# Reading a minibinder interface on an Imm33-like domain, replacement by replacement

A tryptophan on one of the target's strands is the landmark of this site, with a methionine, an arginine and several tyrosines on strands around it and an acidic loop further along the surface. The target is an Imm33-like domain-containing protein, possibly just one domain of it, and the binder is a 75-residue minibinder. Every structure and binding effect described here is predicted by computation, not measured.

Target sequence: MQEFIEEQKLLCEEFDSAYIKVNADDEVAIAVQTLDREPIVGIRKKVEAGSKVAWYIYGGELDEGEENLFEIVTITQLLEIFPDVMPYLALEEGFRFMIDQDDYEDVWKADS

Starting binder: RYTAQRRLAGMRVTEEEFDAAERAMEDALDAYLASKSKSSTASPEEVHRLTLVLLRATVNWRDARLILRRQRRAQ

The two are predicted to dock like this:
């Protein structure tokens, strides 16, 4: 957790985002079975009633046969599964990212 | 990176087309998530249909973003 705070702040500054602190017990939705197929995308949505999840993270093509595409995990669990997305999680509501292992990086905020 | 960029070579997208693809992806994600909520009465067939809509909308959205970024970098 501590090792990502500086990078998270730098990313928020670079992309003109408010810095939203990431806590170890925060939750994200992640399609674990898609993470080997790039690009990996993340979408920060407005938190829905009855949910604590803001981020939706998935890769390649979503498997049409899956009954549940997304798993809900804590930040602690995410660090074990796919830490590559950690720098982006402090970006505020409305932000999206798209990344791959070859240094591709695209970060933007949805307009309106 | 390489595979997507080669598949999309020569394709063009306007800002308006990208915005529409992004709205379509978000709408599809919202509909899918609603179908999976505890309060949902969606049938398995409806959930499956929404899953397919989400899959297609997501591919369209990512492709449109990649094309748009390539175009902007070429300017």
């Amino acid at each position: 957790m501590q090792e990502f705070i500086e990078e998270q702040k730098l990313l928020c500054e670079e992309f003109d985002s408010a810095y939203i602190k990431v806590n170890a017990d925060d939750e994200v939705a992640i399609a674990v079975q898609t993470l080997d197929r790039e690009p990996i995308v993340g979408i920060r949505k407005k938190v829905e009633a009855g949910s604590k999840v803001a981020w939706y993270i998935y890769g390649g093509e979503l498997d049409e046969g899956e009954e549940n595409l997304f798993e809900i995990v804590t930040i602690t669990q995410l660090l074990e599964i796919f830490p590559d997305v950690m720098p982006y999680l402090a970006l505020e509501e409305g932000f999206r990212f798209m990344i791959d292992q070859d240094d591709y990086e695209d970060v933007w905020k949805a307009d309106s | 990176r390489y595979t997507a960029q080669r598949r999309l070579a020569g394709m063009r997208v306007t800002e308006e087309e990208f915005d529409a693809a992004e709205r379509a992806m978000e709408d599809a994600l919202d509909a899918y998530l609603a179908s999976k909520s505890k309060s949902s009465t969606a049938s398995p067939e409806e959930v499956h249909r929404l899953t397919l809509v989400l899959l297609r909308a997501t591919v369209n959205w990512r492709d449109a973003r990649l094309i748009l970024r390539r175009q902007r970098r070429a300017q």

The binder meets the target through its second and third helices. Each candidate is built on, and compared with, the baseline, meaning the best design so far.

## 1. p.Tyr32Trp

With p.Tyr32Trp, predicted affinity decreases sharply. On helix 2, binder Tyr32 lies against target Leu69 and Phe70 and hydrogen-bonds to the Leu69 backbone. Tryptophan keeps only the Phe70 contact, and nearby binder Lys36 loses its hydrogen bonds to the target loop. The larger ring, lacking a hydroxyl, probably fits this loop poorly.

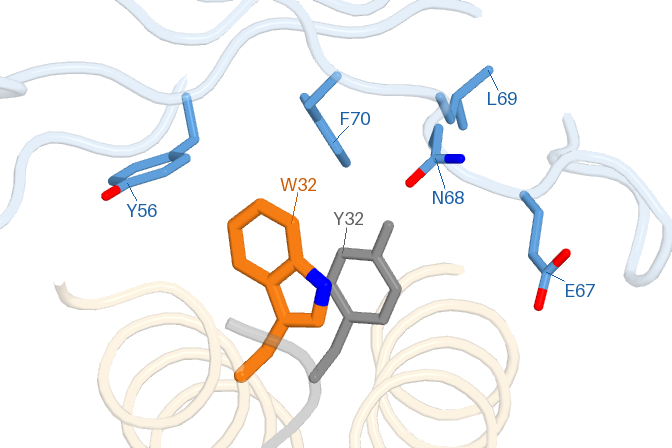
Close-up of p.Tyr32Trp near target Glu67, Leu69 and Phe70, with the old side chain gray, the new one orange and target residues blue. Only one of the repeated predictions is pictured each time, with dashes for its possible hydrogen bonds; a bond that most other predictions lack is treated as absent in the text.

## 2. p.Leu52Ile

Replacement p.Leu52Ile performs on a par with the baseline in silico. Binder Leu52, on helix 3, rests against target Glu64, whereas isoleucine only grazes it. That contact seems to contribute little, and leucine stays.

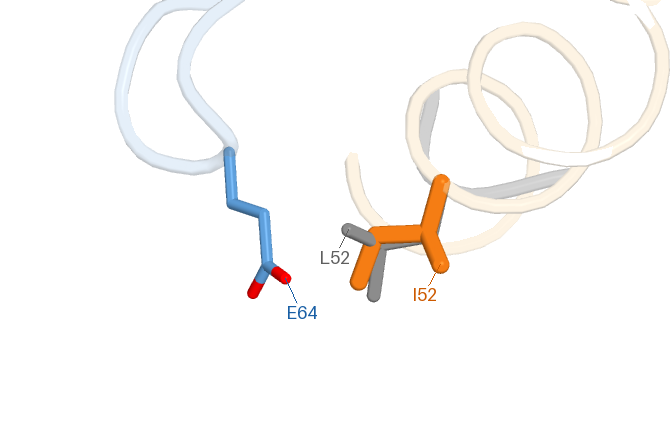
Close-up of p.Leu52Ile with target Glu64.

## 3. p.Arg62Trp + p.Arg65His

The pair p.Arg62Trp + p.Arg65His underperforms by a wide margin in silico. Binder Arg62 hydrogen-bonds to the backbone of target Pro39, Gly59 and Gly60; tryptophan gives that up and sits against Pro39 and Met98. One helical turn along, histidine preserves binder Arg65's packing with target Met98 and Trp108, but the salt bridge to Asp106 becomes a hydrogen bond. Added bulk or lost charge could be responsible, and this candidate cannot separate them.

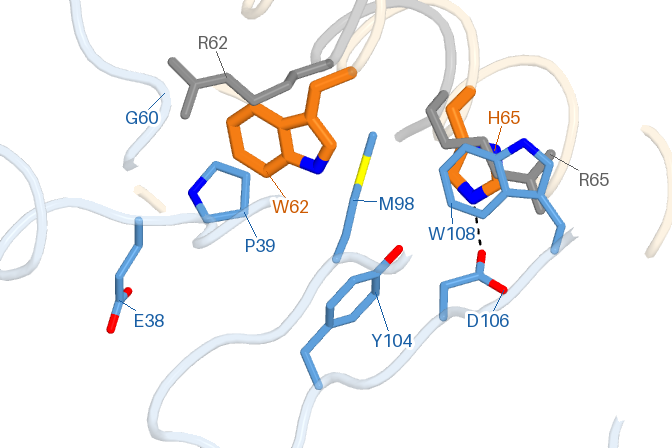
Close-up of p.Arg62Trp + p.Arg65His with target Pro39, Gly60, Met98, Asp106 and Trp108.

## 4. p.Thr51Ile

Predicted affinity increases with p.Thr51Ile. Binder Thr51, on helix 3, hardly reaches target Glu64 and Leu69, while isoleucine packs against both and against Glu67. Binder Val47 also meets Glu67, although Lys36 loses its bond to that residue's backbone. Even an acidic loop offers nonpolar surface, through leucine and the carbon stems of its glutamates, and isoleucine probably covers it better. This becomes the baseline.

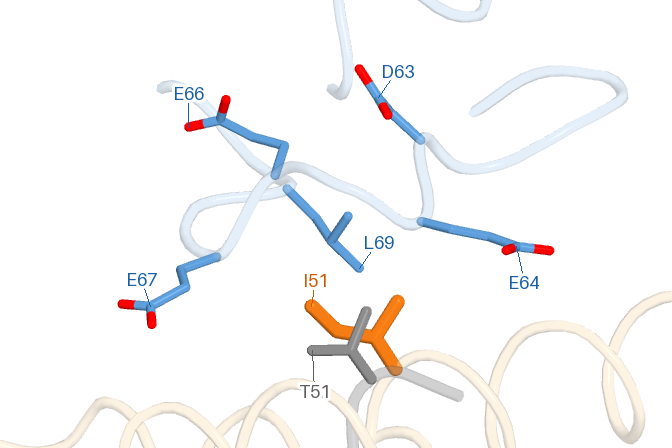
Close-up of p.Thr51Ile with target Glu64, Glu67 and Leu69.

## 5. p.Asp30Ser

The p.Asp30Ser candidate underperforms in silico. Binder Asp30, on helix 2, forms a salt bridge with target Lys45, which serine reduces to a hydrogen bond. A neutral hydroxyl is likely a poorer partner for lysine than a carboxylate, so aspartate is retained.

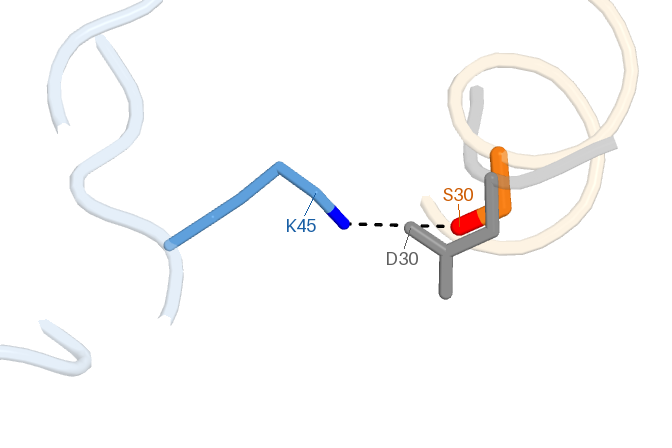
Close-up of p.Asp30Ser with target Lys45.

## 6. p.Arg65Lys + p.Arg69Asp

Combining p.Arg65Lys + p.Arg69Asp brings a large decrease in predicted affinity. Lysine reproduces binder Arg65's packing and its salt bridge to target Asp106. Aspartate, however, loses binder Arg69's packing with target Tyr104 and Asp106 and its bond to the Glu105 backbone, and puts negative charge beside Asp106. Repulsion is a plausible cause, though neither replacement is tested alone.

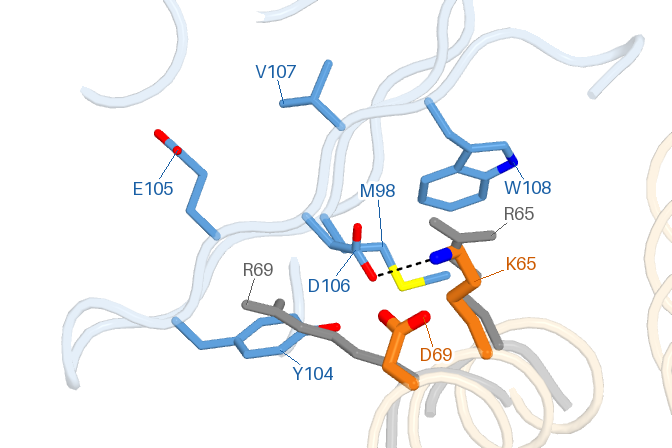
Close-up of p.Arg65Lys + p.Arg69Asp with target Met98, Tyr104, Glu105, Asp106 and Trp108.

## 7. p.Thr58Ile

Here p.Thr58Ile underperforms badly in silico. Binder Thr58, midway along helix 3, both touches and hydrogen-bonds to target Tyr58. With isoleucine, no reliable binding arrangement emerges, so there are no new contacts to inspect. Removing the hydroxyl may leave the tyrosine without a polar partner, and extra bulk could add to the problem.

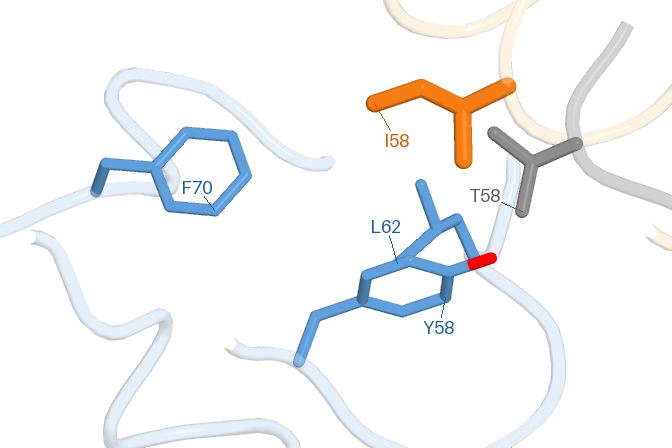
Close-up of p.Thr58Ile with target Tyr58, Leu62 and Phe70.

## 8. p.Asp30Tyr

Predicted affinity decreases steeply for p.Asp30Tyr. Tyrosine cannot supply binder Asp30's salt bridge to target Lys45, and the complex is too uncertain to interpret. Together with the serine result, this suggests that the negative charge matters, with a large ring perhaps harder to accommodate as well.

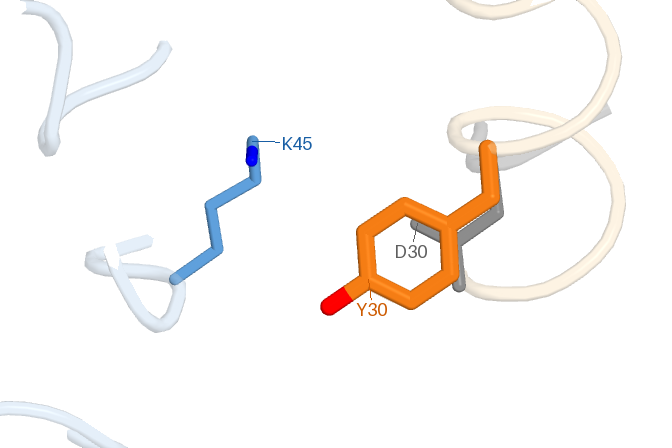
Close-up of p.Asp30Tyr with target Lys45.

## 9. p.Arg69Lys

Replacement p.Arg69Lys leaves predicted affinity essentially unchanged. Like binder Arg69, lysine lies against target Tyr104 and Asp106 and bonds to the Glu105 backbone. It adds a salt bridge to Asp106 without evident benefit, so the baseline keeps arginine.

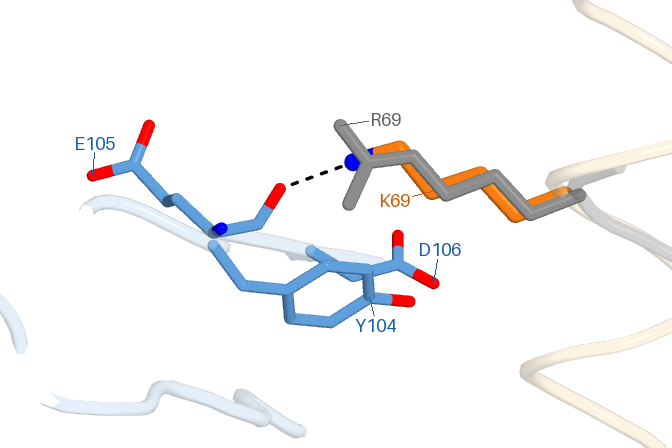
Close-up of p.Arg69Lys with target Tyr104, Glu105 and Asp106.

## 10. p.Arg62Val

The p.Arg62Val candidate outperforms the baseline in silico. Valine abandons binder Arg62's backbone hydrogen bonds and its packing with target Val41 and Gly60, settling against Pro39 and Met98. A compact hydrophobic group may suit these nonpolar neighbors better than a long charged one, which is costly to strip of water. Tryptophan touches the same residues in candidate 3, so size or the accompanying histidine may account for that loss. Valine is carried forward.

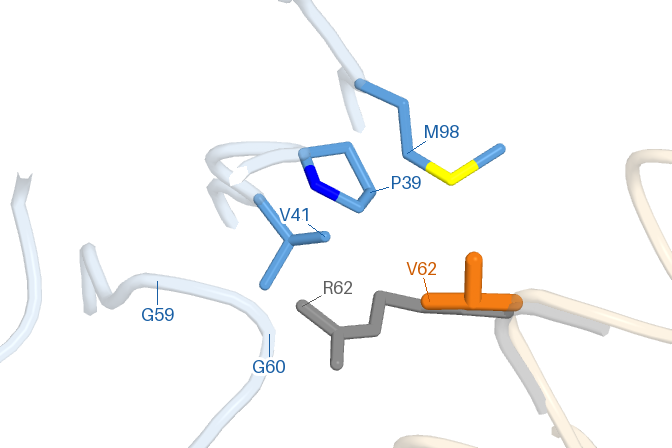
Close-up of p.Arg62Val with target Pro39, Val41, Gly60 and Met98.

## 11. p.Glu26Asp + p.Leu55Glu

With p.Glu26Asp + p.Leu55Glu, predicted affinity increases. On helix 2, the shorter aspartate maintains binder Glu26's salt bridge to target Arg96. On helix 3, glutamate preserves binder Leu55's packing against target Leu62 and adds a hydrogen bond to its backbone, despite approaching the like-charged target Glu61. Binder Ile51 now reaches Leu62 too. The new bond may outweigh the repulsion, but the credit belongs to the pair, and both enter the baseline.

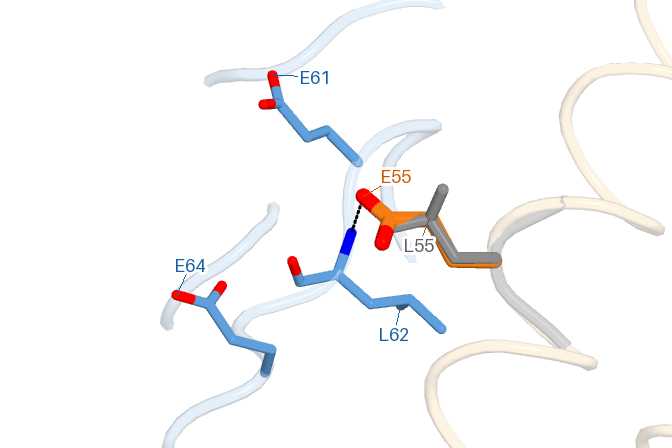
Close-up of p.Leu55Glu with target Glu61, Leu62 and Glu64.

## 12. p.Tyr2Ile

In silico, p.Tyr2Ile roughly matches the baseline. The position lies in a loop at the binder's N-terminus, where neither side chain makes lasting contact with the target. Tyrosine remains.

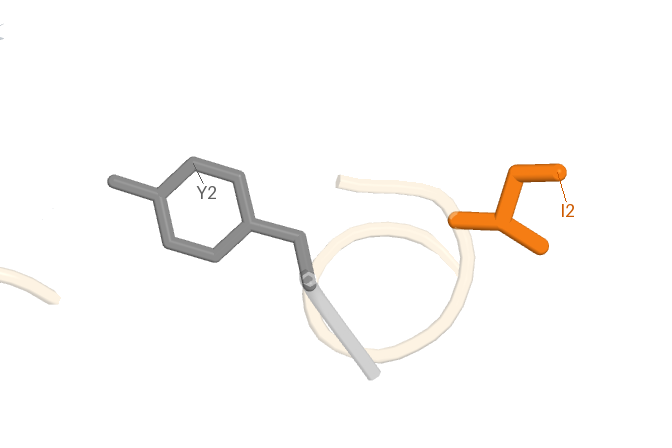
Close-up of p.Tyr2Ile, with the old binder laid onto the new pose and no target residue near enough to draw.

## 13. p.Glu22Trp + p.Thr58Val

Predicted affinity decreases greatly with p.Glu22Trp + p.Thr58Val. Binder Glu22, on helix 2, forms a salt bridge with target Arg96, hydrogen-bonds to Trp108 and touches Ala110. Tryptophan removes that carboxylate, while valine removes the hydroxyl that binder Thr58 offers target Tyr58. No dependable pose results. Valine is close to threonine in shape, so the outcome is consistent with a need for the hydroxyl, but the tryptophan alone might explain it.

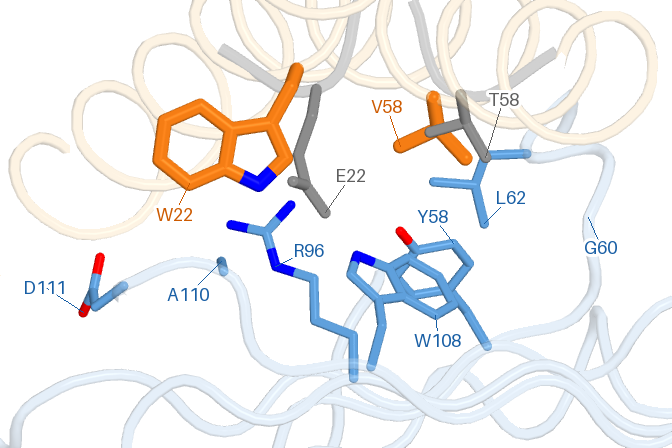
Close-up of p.Glu22Trp + p.Thr58Val with target Tyr58, Leu62, Arg96, Trp108 and Ala110.

## 14. p.Asp19Ser

Predicted affinity holds about level with p.Asp19Ser. Binder Asp19, on helix 2, sits near the similarly charged target Asp111, which serine scarcely touches. The repulsion is presumably mild, perhaps because water screens it, and the replacement is not adopted.

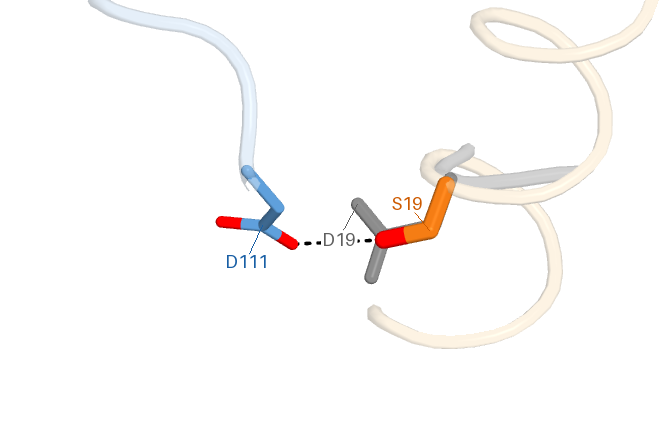
Close-up of p.Asp19Ser with target Asp111.

## 15. p.Arg69Asn

The p.Arg69Asn candidate neither outperforms nor underperforms appreciably in silico. Asparagine loses binder Arg69's packing and its bond to the target Glu105 backbone, but keeps a hydrogen bond to Tyr104 and makes one to Asp106. Positive charge therefore appears optional here, though the baseline retains arginine.

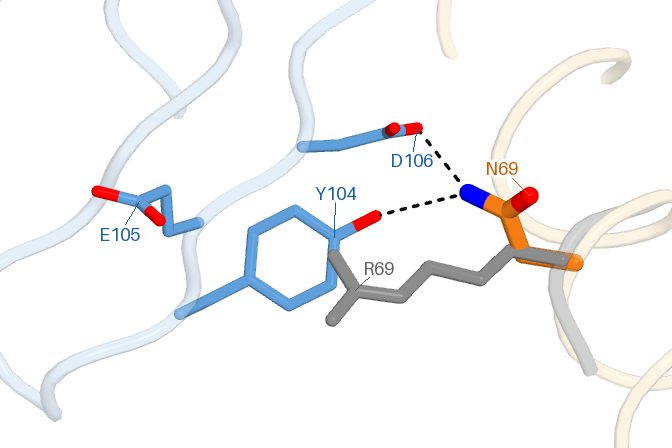
Close-up of p.Arg69Asn with target Tyr104, Glu105 and Asp106.

## 16. p.Ile51Asn + p.Arg65Phe

Together, p.Ile51Asn + p.Arg65Phe underperform heavily in silico. Asparagine puts a polar amide where binder Ile51 covers target Leu62, Glu67 and Leu69, and phenylalanine cannot supply binder Arg65's salt bridge to Asp106. The binder's placement becomes uncertain, and either replacement could be the cause.

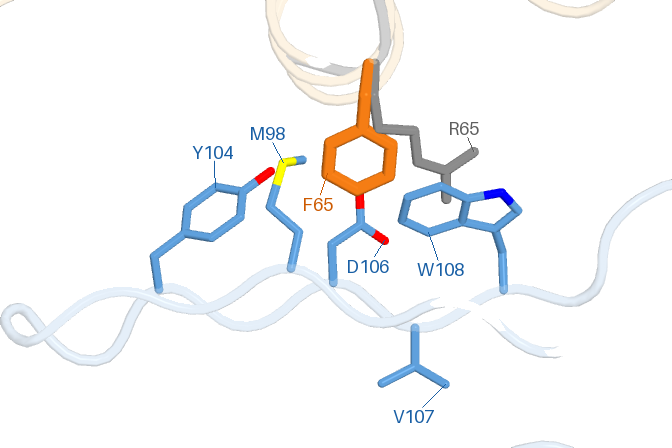
Close-up of p.Arg65Phe, with the variant laid onto the earlier design's pose beside target Met98, Tyr104, Asp106 and Trp108.

## The resulting design

The best design is candidate 11, carrying p.Glu26Asp + p.Thr51Ile + p.Leu55Glu + p.Arg62Val. It far outperforms the starting binder in silico, and its interface is modelled with confidence.

Final binder: RYTAQRRLAGMRVTEEEFDAAERAMDDALDAYLASKSKSSTASPEEVHRLILVLERATVNWVDARLILRRQRRAQ

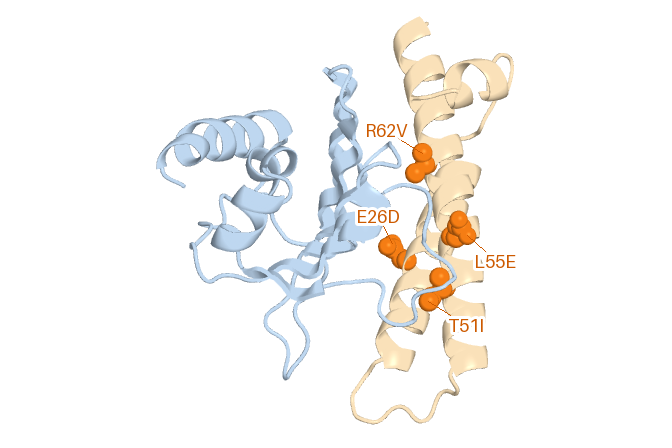
The whole final complex, with the target pale blue, the binder pale orange and side chains that differ from the start as orange spheres.

## What this target wants

The predictions favor hydrophobic packing framed by specific polar partners. Binder Phe18, Met25 and Trp61, never varied, cover target Val41, Ile43 and Trp108 between them. Isoleucine suits binder position 51 against the target's acidic loop, and compact valine suits position 62 beside target Pro39 and Met98.

Among polar binder residues, the predictions favor Asp30 facing target Lys45, Tyr32 reaching the loop backbone, and Thr58 meeting target Tyr58. The best design also has acids at 22 and 26 for target Arg96, Glu55 at the target Leu62 backbone, and Arg65 for target Asp106, although these positions are only varied in pairs.

Binder positions 2, 19 and 52 tolerate the replacements tried, and 69 accepts lysine or asparagine. The predictions argue against tryptophan at 32, a neutral residue at 30 and a hydrophobic one at 58, and more tentatively against an acid at 69, next to target Asp106.